# Nanobody substitutions against an ANTAR domain protein

The target is an ANTAR domain-containing protein from Actinomycetes, possibly a single domain of a larger chain.

Target sequence: MNDDDQEFVEHWCMQVGTRAVSGSPLLGLAGLCLGHTARRFGHLSDEALALAQSLAARAEVDPSDVDGRALDGLDDVRSFLHLW

The binder is a 115-residue nanobody, numbered sequentially along its chain.

Starting design: QVQLQESGGGLVQAGGSLRLSCAASGSLSSFYVITWYRQAPGKQREWVATMYSFAGANYASSVEGRFTLSRDNAKNTVYLQMNSLKPEDTAVYYCNLYESSRQYWGQGTQVTVSS

Structure prediction before any mutation:
């Protein structure tokens, strides 16, 4: 993916991940896609990073709210961004 | 290190209102997420609402229209305004903060709604 593709994917994930209702599969998918983005490009915006962390925290507390793909996504973020 | 202090819980009659506060001990960055959870006795903790510093707020369907998140940046405090309270809202309410790659939890504040 090129830089334009990353901006598009991050924008979609931000729109969906901050707006989808609890229980929507789009929440887990948004988290997973942010993980894939971090893996591909080695970078996420600050907003995207905060969203990935938030979705994973929600999934950890209640998998019926946000499914486990958000946890998978955060694992990729941690592995490929070297932030912590 | 950030510490969170919840307050504002208590006993209220059905139909009443309470305002919960979640105060952070330090300055919050530009990019944070505040989430409220609640847990009733014998039940799993459930998501109530999330406020994104860089976007809007989302609410669980069971509270939408009745609960409102707001913030006071000067006080580093986020509020959960709870109106039209029902006995089903009885729970311990917890605030959670994600900021600067770290997660913080408050101690919880009890809300009891009597009929």
């Amino acid at each position: 993916m090129n830089d334009d593709d990353q901006e598009f994917v991050e924008h979609w994930c931000m729109q969906v991940g901050t707006r989808a209702v609890s229980g929507s599969p789009l929440l887990g998918l948004a988290g997973l896609c942010l993980g894939h983005t971090a893996r591909r490009f080695g970078h996420l915006s600050d907003e995207a990073l905060a969203l990935a962390q938030s979705l994973a925290a929600r999934a950890e507390v209640d998998p019926s709210d946000v499914d486990g793909r958000a946890l998978d996504g955060l694992d990729d973020v941690r592995s490929f961004l070297h932030l912590w | 290190q950030v510490q969170l202090q919840e307050s504002g819980g208590g006993l209220v009659q059905a139909g009443g209102s309470l305002r919960l506060s979640c105060a952070a001990s330090g300055s919050l960055s530009s990019f944070y997420v505040i989430t409220w959870y609640r847990q009733a006795p014998g039940k799993q903790r459930e998501w109530v609402a999330t406020m994104y510093s860089f976007a809007g707020a989302n609410y669980a369907s069971s509270v939408e229209g009745r609960f409102t998140l707001s913030r006071d940046n000067a006080k580093n405090t986020v509020y959960l305004q709870m109106n039209s309270l029902k006995p089903e809202d009885t729970a311990v309410y917890y605030c959670n903060l994600y900021e600067s790659s770290r997660q913080y939890w408050g101690q919880g504040t009890q809300v009891t709604v009597s009929s």

The site is mostly helical. It includes the target's Met14 and Thr18, the acidic pair Asp46 and Glu47, and a stretch from Leu49 to Val61 that mixes hydrophobic and polar side chains. All structures and binding changes here come from computational prediction, with no laboratory measurement. Each design modifies the incumbent, the best design so far.

## Tyrosine 52 to methionine

The binder bearing methionine 52 is predicted to engage the target far less tightly than the starting design. The original CDR2 tyrosine rests against target Thr18 and Leu51, while the variant has no reliable pose. A flexible chain may be a poor replacement for the rigid phenol ring.

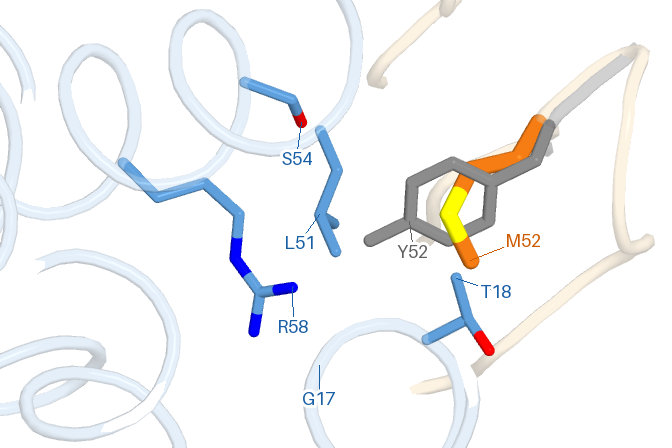
Tyrosine 52 to methionine, overlaid on the earlier pose near Thr18 and Leu51, with the old side chain gray, the new one orange and target residues blue. Only one of the repeated predictions is pictured each time, with dashes for its possible hydrogen bonds; the text follows the consensus of the predictions, so the two can differ.

## Serine 101 to asparagine

This variant is thought to leave the binder about as able to bind as before. In CDR3, serine's contact with target Trp84 gives way to a hydrogen bond with Gln53, apparently an even trade. The incumbent stays.

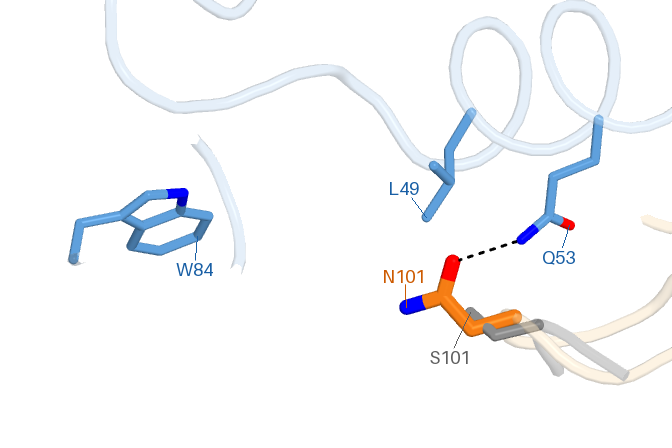
Serine 101 to asparagine, with target Leu49, Gln53 and Trp84.

## Tyrosine 52 to phenylalanine

Against the target, the phenylalanine form performs far worse than the incumbent in prediction. The ring that lay on target Thr18 and Leu51 remains, yet the complex cannot be placed with confidence. This points to the missing hydroxyl, although the incumbent shows no hydrogen bond from it.

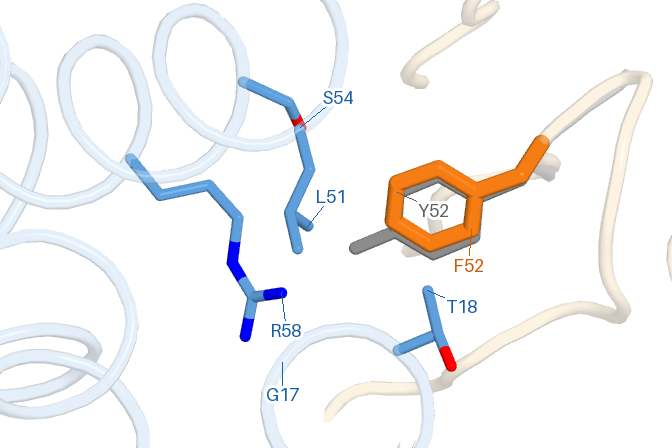
Tyrosine 52 to phenylalanine, with target Thr18, Leu51 and Arg58.

## Phenylalanine 31 to serine

The binder bearing serine 31 is predicted to engage the target more tightly, and becomes the incumbent. This CDR1 position keeps its contact with target Asp46 and Glu47 and adds a hydrogen bond to Glu47. A small polar group plausibly suits these carboxylates better than a hydrophobic ring.

Elsewhere, binder Tyr98 reaches target Ser54, and the backbone of binder Ser100 hydrogen-bonds to target Gln53. The binder's Phe54 and Trp105 lose touch with Ala50 and Val61, respectively.

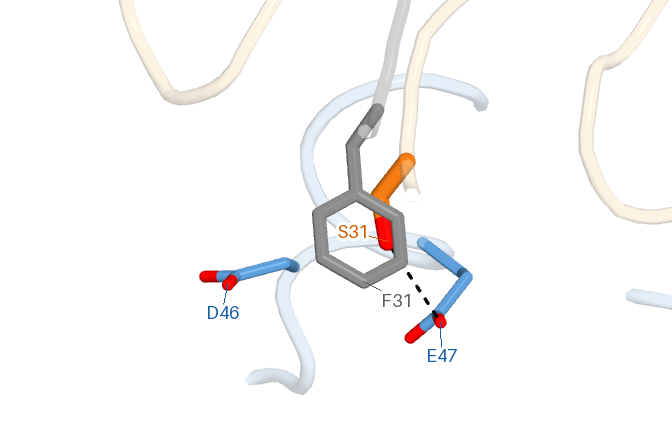
Phenylalanine 31 to serine, with target Asp46 and Glu47.

## Tyrosine 52 to leucine

The leucine variant is thought to be far less able to bind than the incumbent. Tyrosine's packing against target Thr18 and Leu51 gives way to an uncertain pose, suggesting that hydrophobic bulk alone is insufficient here.

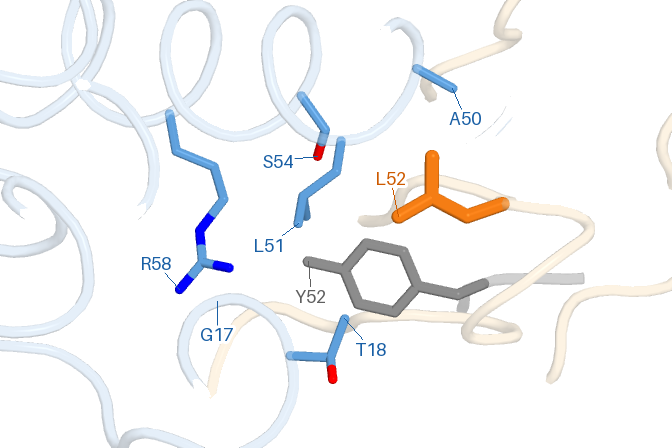
Tyrosine 52 to leucine, with target Thr18, Leu51 and Arg58.

## Serine 31 to phenylalanine and glutamine 103 to glutamate

This form is computed to perform far worse than the incumbent, and has no dependable pose. It gives up serine's hydrogen bond to target Glu47 and adds a charge at a CDR3 position that had no steady contact. The starting design docks with Phe31, so the glutamate probably contributes, though the contacts do not show how.

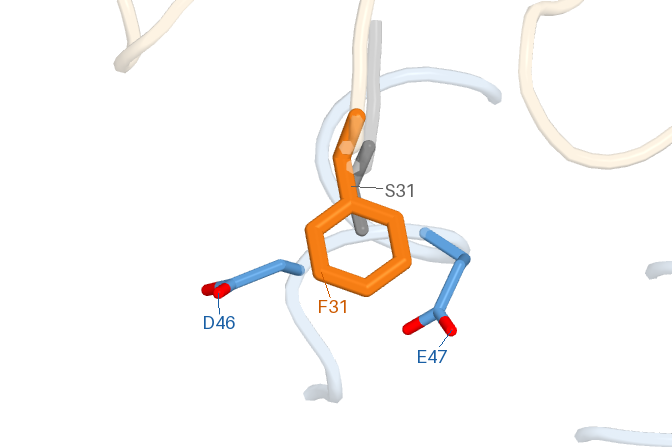
Serine 31 to phenylalanine, with target Asp46 and Glu47.

## Tyrosine 98 to valine

The binder bearing valine 98 is predicted to engage the target far more tightly, and becomes the incumbent. The CDR3 tyrosine lay across target Gln53, Ser54 and Ala57, whereas valine meets Ala50 and Gln53. A compact hydrophobic side chain may let the helix sit closer. In this design, binder Tyr52 also hydrogen-bonds to target Arg58.

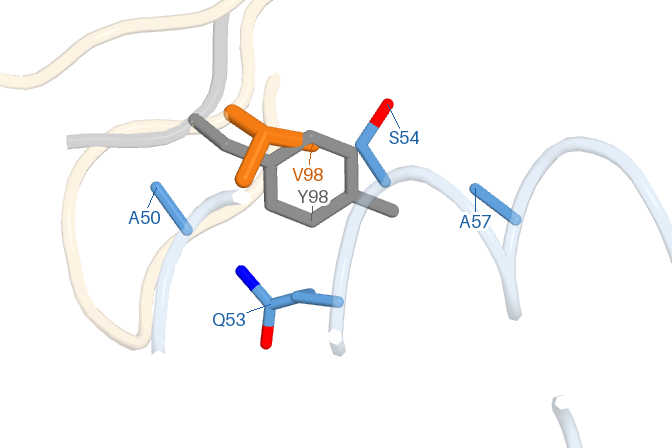
Tyrosine 98 to valine, with target Ala50, Gln53, Ser54 and Ala57.

## Serine 100 to threonine and glutamine 103 to tyrosine

This variant is thought to be less able to bind than the incumbent. Threonine keeps the backbone hydrogen bond to target Gln53. Glutamine 103 grazed Gln53 and Ala57, tyrosine grazes only Gln53, and binder Phe54 regains target Ala50. These small shifts neither explain the decline nor assign it to either substitution.

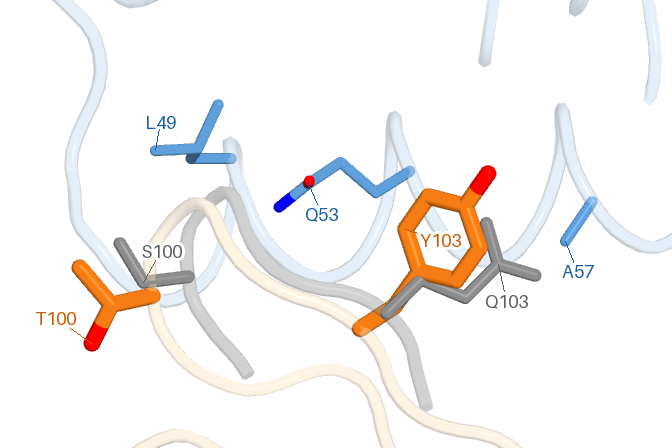
Serine 100 to threonine and glutamine 103 to tyrosine, with target Leu49, Gln53 and Ala57.

## Tyrosine 52 to glutamate

The glutamate form performs far worse than the incumbent in prediction. Tyrosine packs against target Thr18 and Leu51 and hydrogen-bonds to Arg58. Glutamate could in principle pair with that arginine, but no convincing pose emerges, so charge does not appear to replace the ring.

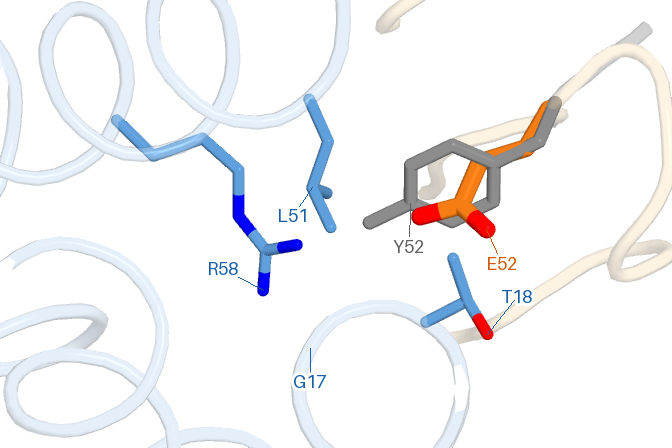
Tyrosine 52 to glutamate, overlaid on the earlier pose near target Thr18, Leu51 and Arg58.

## Tyrosine 52 to arginine and arginine 102 to asparagine

The binder bearing both substitutions is predicted to engage the target far less tightly, with no settled pose. Arg102 only brushed target Gln53, while Tyr52 held Thr18, Leu51 and Arg58. Losing the tyrosine is the likelier cause, and a positive charge beside Arg58 may add repulsion, but neither substitution is isolated.

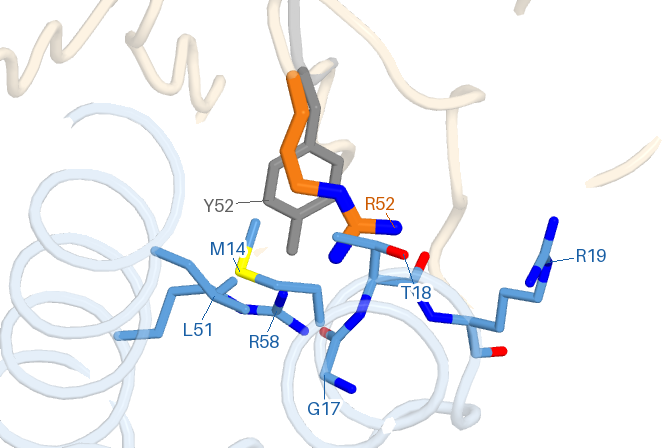
Tyrosine 52 to arginine, overlaid on the earlier pose near target Thr18, Leu51 and Arg58.

## Tyrosine 52 to glutamine

The glutamine variant is thought to be far less able to bind than the incumbent. It still touches target Thr18 but loses Leu51 and the hydrogen bond to Arg58. The position seems to need tyrosine's ring and hydroxyl together.

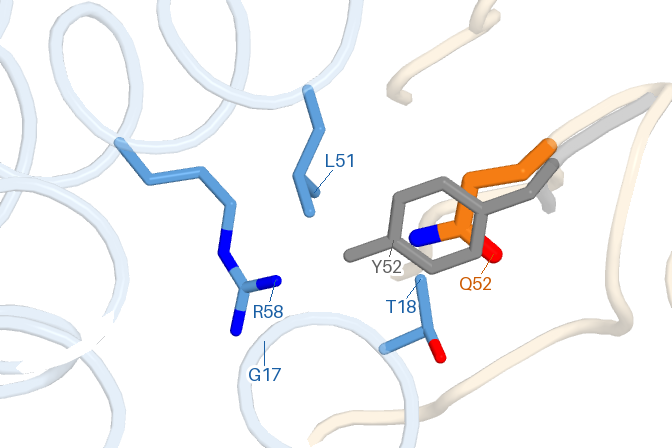
Tyrosine 52 to glutamine, with target Thr18, Leu51 and Arg58.

## Phenylalanine 54 to aspartate and valine 98 to asparagine

This form is computed to perform far worse than the incumbent. The CDR2 phenylalanine lay against target Met14 and Glu47, while aspartate makes no lasting contact and may be repelled by Glu47. Asparagine keeps target Gln53 but trades Ala50 for Ser54, and binder Tyr37 gains target Arg58. Both substitutions remove hydrophobic surface, so either could be responsible.

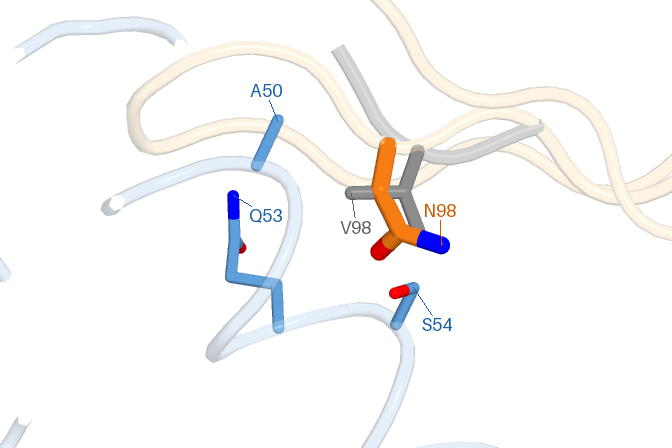
Valine 98 to asparagine, with target Ala50, Gln53 and Ser54.

## Serine 31 to asparagine and phenylalanine 54 to proline

The binder bearing this pair is predicted to engage the target far less tightly. Asparagine only skims target Asp46 and Glu47, without serine's hydrogen bond. Proline loses the ring's contacts with Met14 and Glu47 and may distort CDR2, and binder Val33 leaves target Ala50. New hydrogen bonds, from binder Gln44 to target Asp62 and from binder Asn58 to the target's Ala20 backbone, do not appear to compensate.

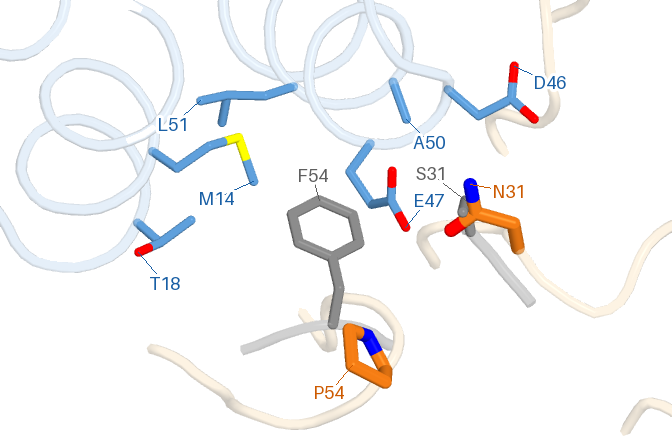
Serine 31 to asparagine and phenylalanine 54 to proline, with target Met14, Asp46 and Glu47.

## Threonine 50 to valine

This variant is thought to be about as able to bind as the incumbent, which stays. The two similarly shaped side chains make only glancing contact from CDR2 with target Ser54 and Arg58, so the threonine hydroxyl seems dispensable.

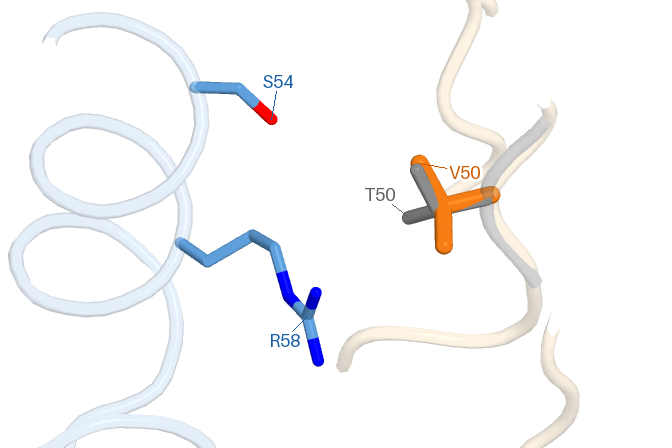
Threonine 50 to valine, with target Ser54 and Arg58.

## Tyrosine 52 to leucine and phenylalanine 54 to tyrosine

This form performs far worse than the incumbent in prediction. Leucine sits loosely by target Met14, Thr18 and Leu51, with no bond to Arg58. Tyrosine 54 keeps Glu47 but loses Met14. Leucine 52 alone was already very costly, so the result says little about tyrosine 54.

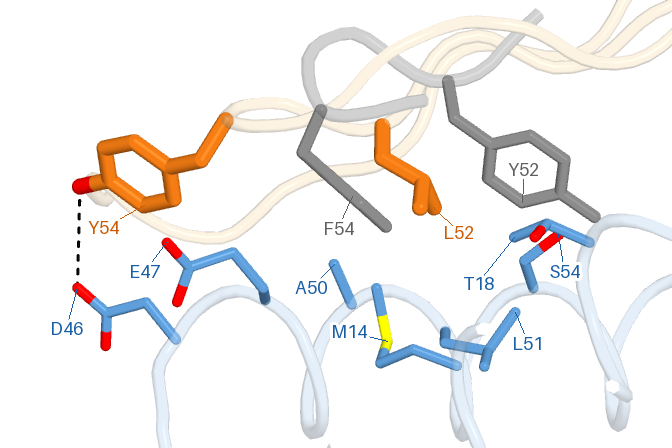
Tyrosine 52 to leucine and phenylalanine 54 to tyrosine, with target Met14, Thr18, Glu47 and Leu51.

## Serine 101 to histidine

The binder bearing histidine 101 is predicted to engage the target about as tightly as the incumbent, which stays. Serine touched only target Trp84. Histidine adds Leu49 and Leu83, its backbone hydrogen-bonds to Gln53 and Trp84, and binder Tyr37 reaches target Arg58. The contacts do not explain why this brings no gain.

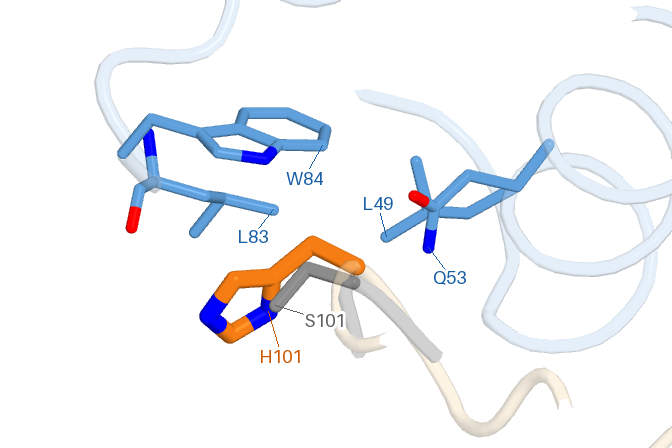
Serine 101 to histidine, with target Leu49, Gln53, Leu83 and Trp84.

## Serine 31 to asparagine and glutamate 99 to valine

This variant is thought to be about as able to bind as the incumbent, and is not carried forward. Asparagine keeps contact with target Glu47 but loses Asp46 and the hydrogen bond. Neither residue at CDR3 position 99 steadily touches the target, and binder Phe54 regains target Ala50. Unless valine offsets a loss, asparagine 31 is tolerated, which implicates proline 54 in the earlier pairing.

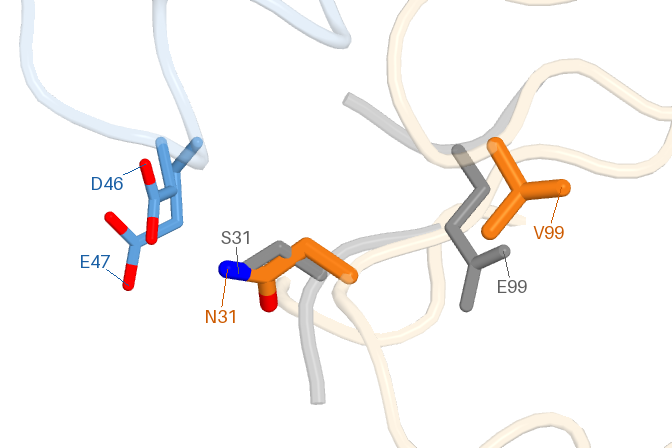
Serine 31 to asparagine and glutamate 99 to valine, with target Asp46 and Glu47.

## Serine 101 to tyrosine

The tyrosine form is computed to perform on a par with the incumbent, which stays. The ring extends serine's contact with target Trp84 to Leu49 and Leu83, and binder Phe54 regains target Ala50. As with histidine, covering this patch seems to add little.

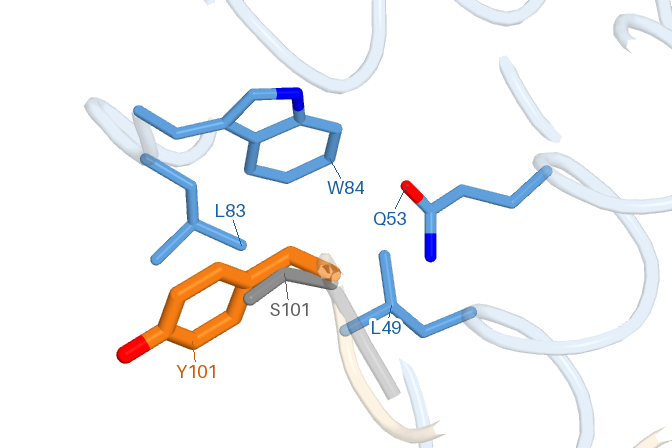
Serine 101 to tyrosine, with target Leu49, Leu83 and Trp84.

## Valine 33 to isoleucine and glutamate 99 to glutamine

The binder bearing this pair is predicted to engage the target more tightly, and becomes the incumbent. In CDR1, isoleucine meets target Ala50 and Ser54 as valine did, perhaps filling the space more completely. Position 99 still has no steady contact, though removing its charge could help near an acidic target. Binder Tyr37 gains target Arg58. Neither substitution can be credited alone.

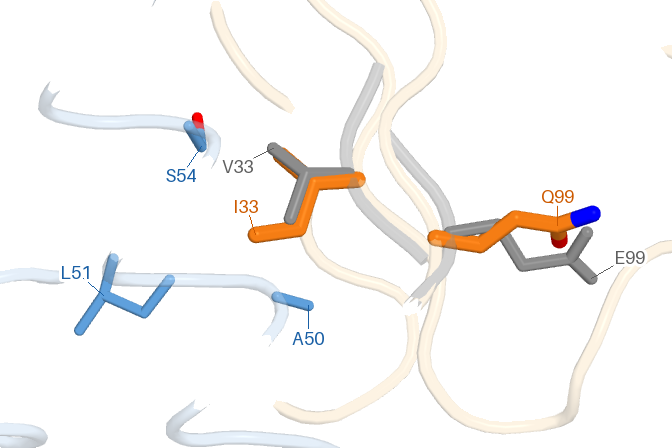
Valine 33 to isoleucine and glutamate 99 to glutamine, with target Ala50, Leu51 and Ser54.

## The final design and what the target favors

The best design overall carries phenylalanine 31 to serine, valine 33 to isoleucine, tyrosine 98 to valine and glutamate 99 to glutamine. It is predicted to bind far better than the starting design, with a confidently modelled interface.

Final design: QVQLQESGGGLVQAGGSLRLSCAASGSLSSSYIITWYRQAPGKQREWVATMYSFAGANYASSVEGRFTLSRDNAKNTVYLQMNSLKPEDTAVYYCNLVQSSRQYWGQGTQVTVSS

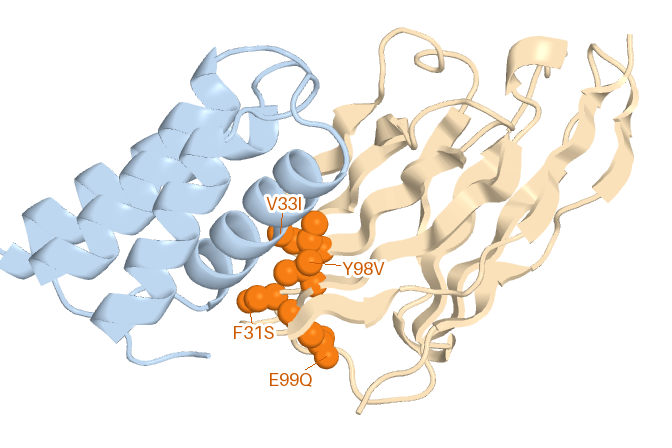
The final complex, with the target pale blue, the binder pale orange and side chains that differ from the start as orange spheres.

The predictions favor a small polar residue at binder position 31, facing target Asp46 and Glu47, and branched hydrophobic residues at 33 and 98, against the helix around Ala50. Valine 98 gives the largest gain. Position 52 favors tyrosine over every alternative tried, although the final model retains only its Thr18 contact. Phenylalanine 54, against target Met14 and Glu47, also looks worth keeping, though it is never changed alone.

The binder's Tyr37, Arg45, Trp47 and Trp105 form an unvaried framework surface over target Ser22, Arg58, Val61 and Asp65, while its Ala55 and Asn58 meet target Thr18. Positions 50 and 101 tolerate the substitutions tried without predicted benefit. The predictions argue against replacing Tyr52 or placing bulky rings at 31 and 98 and, less certainly, against aspartate or proline at 54, asparagine at 98 and glutamate at 103.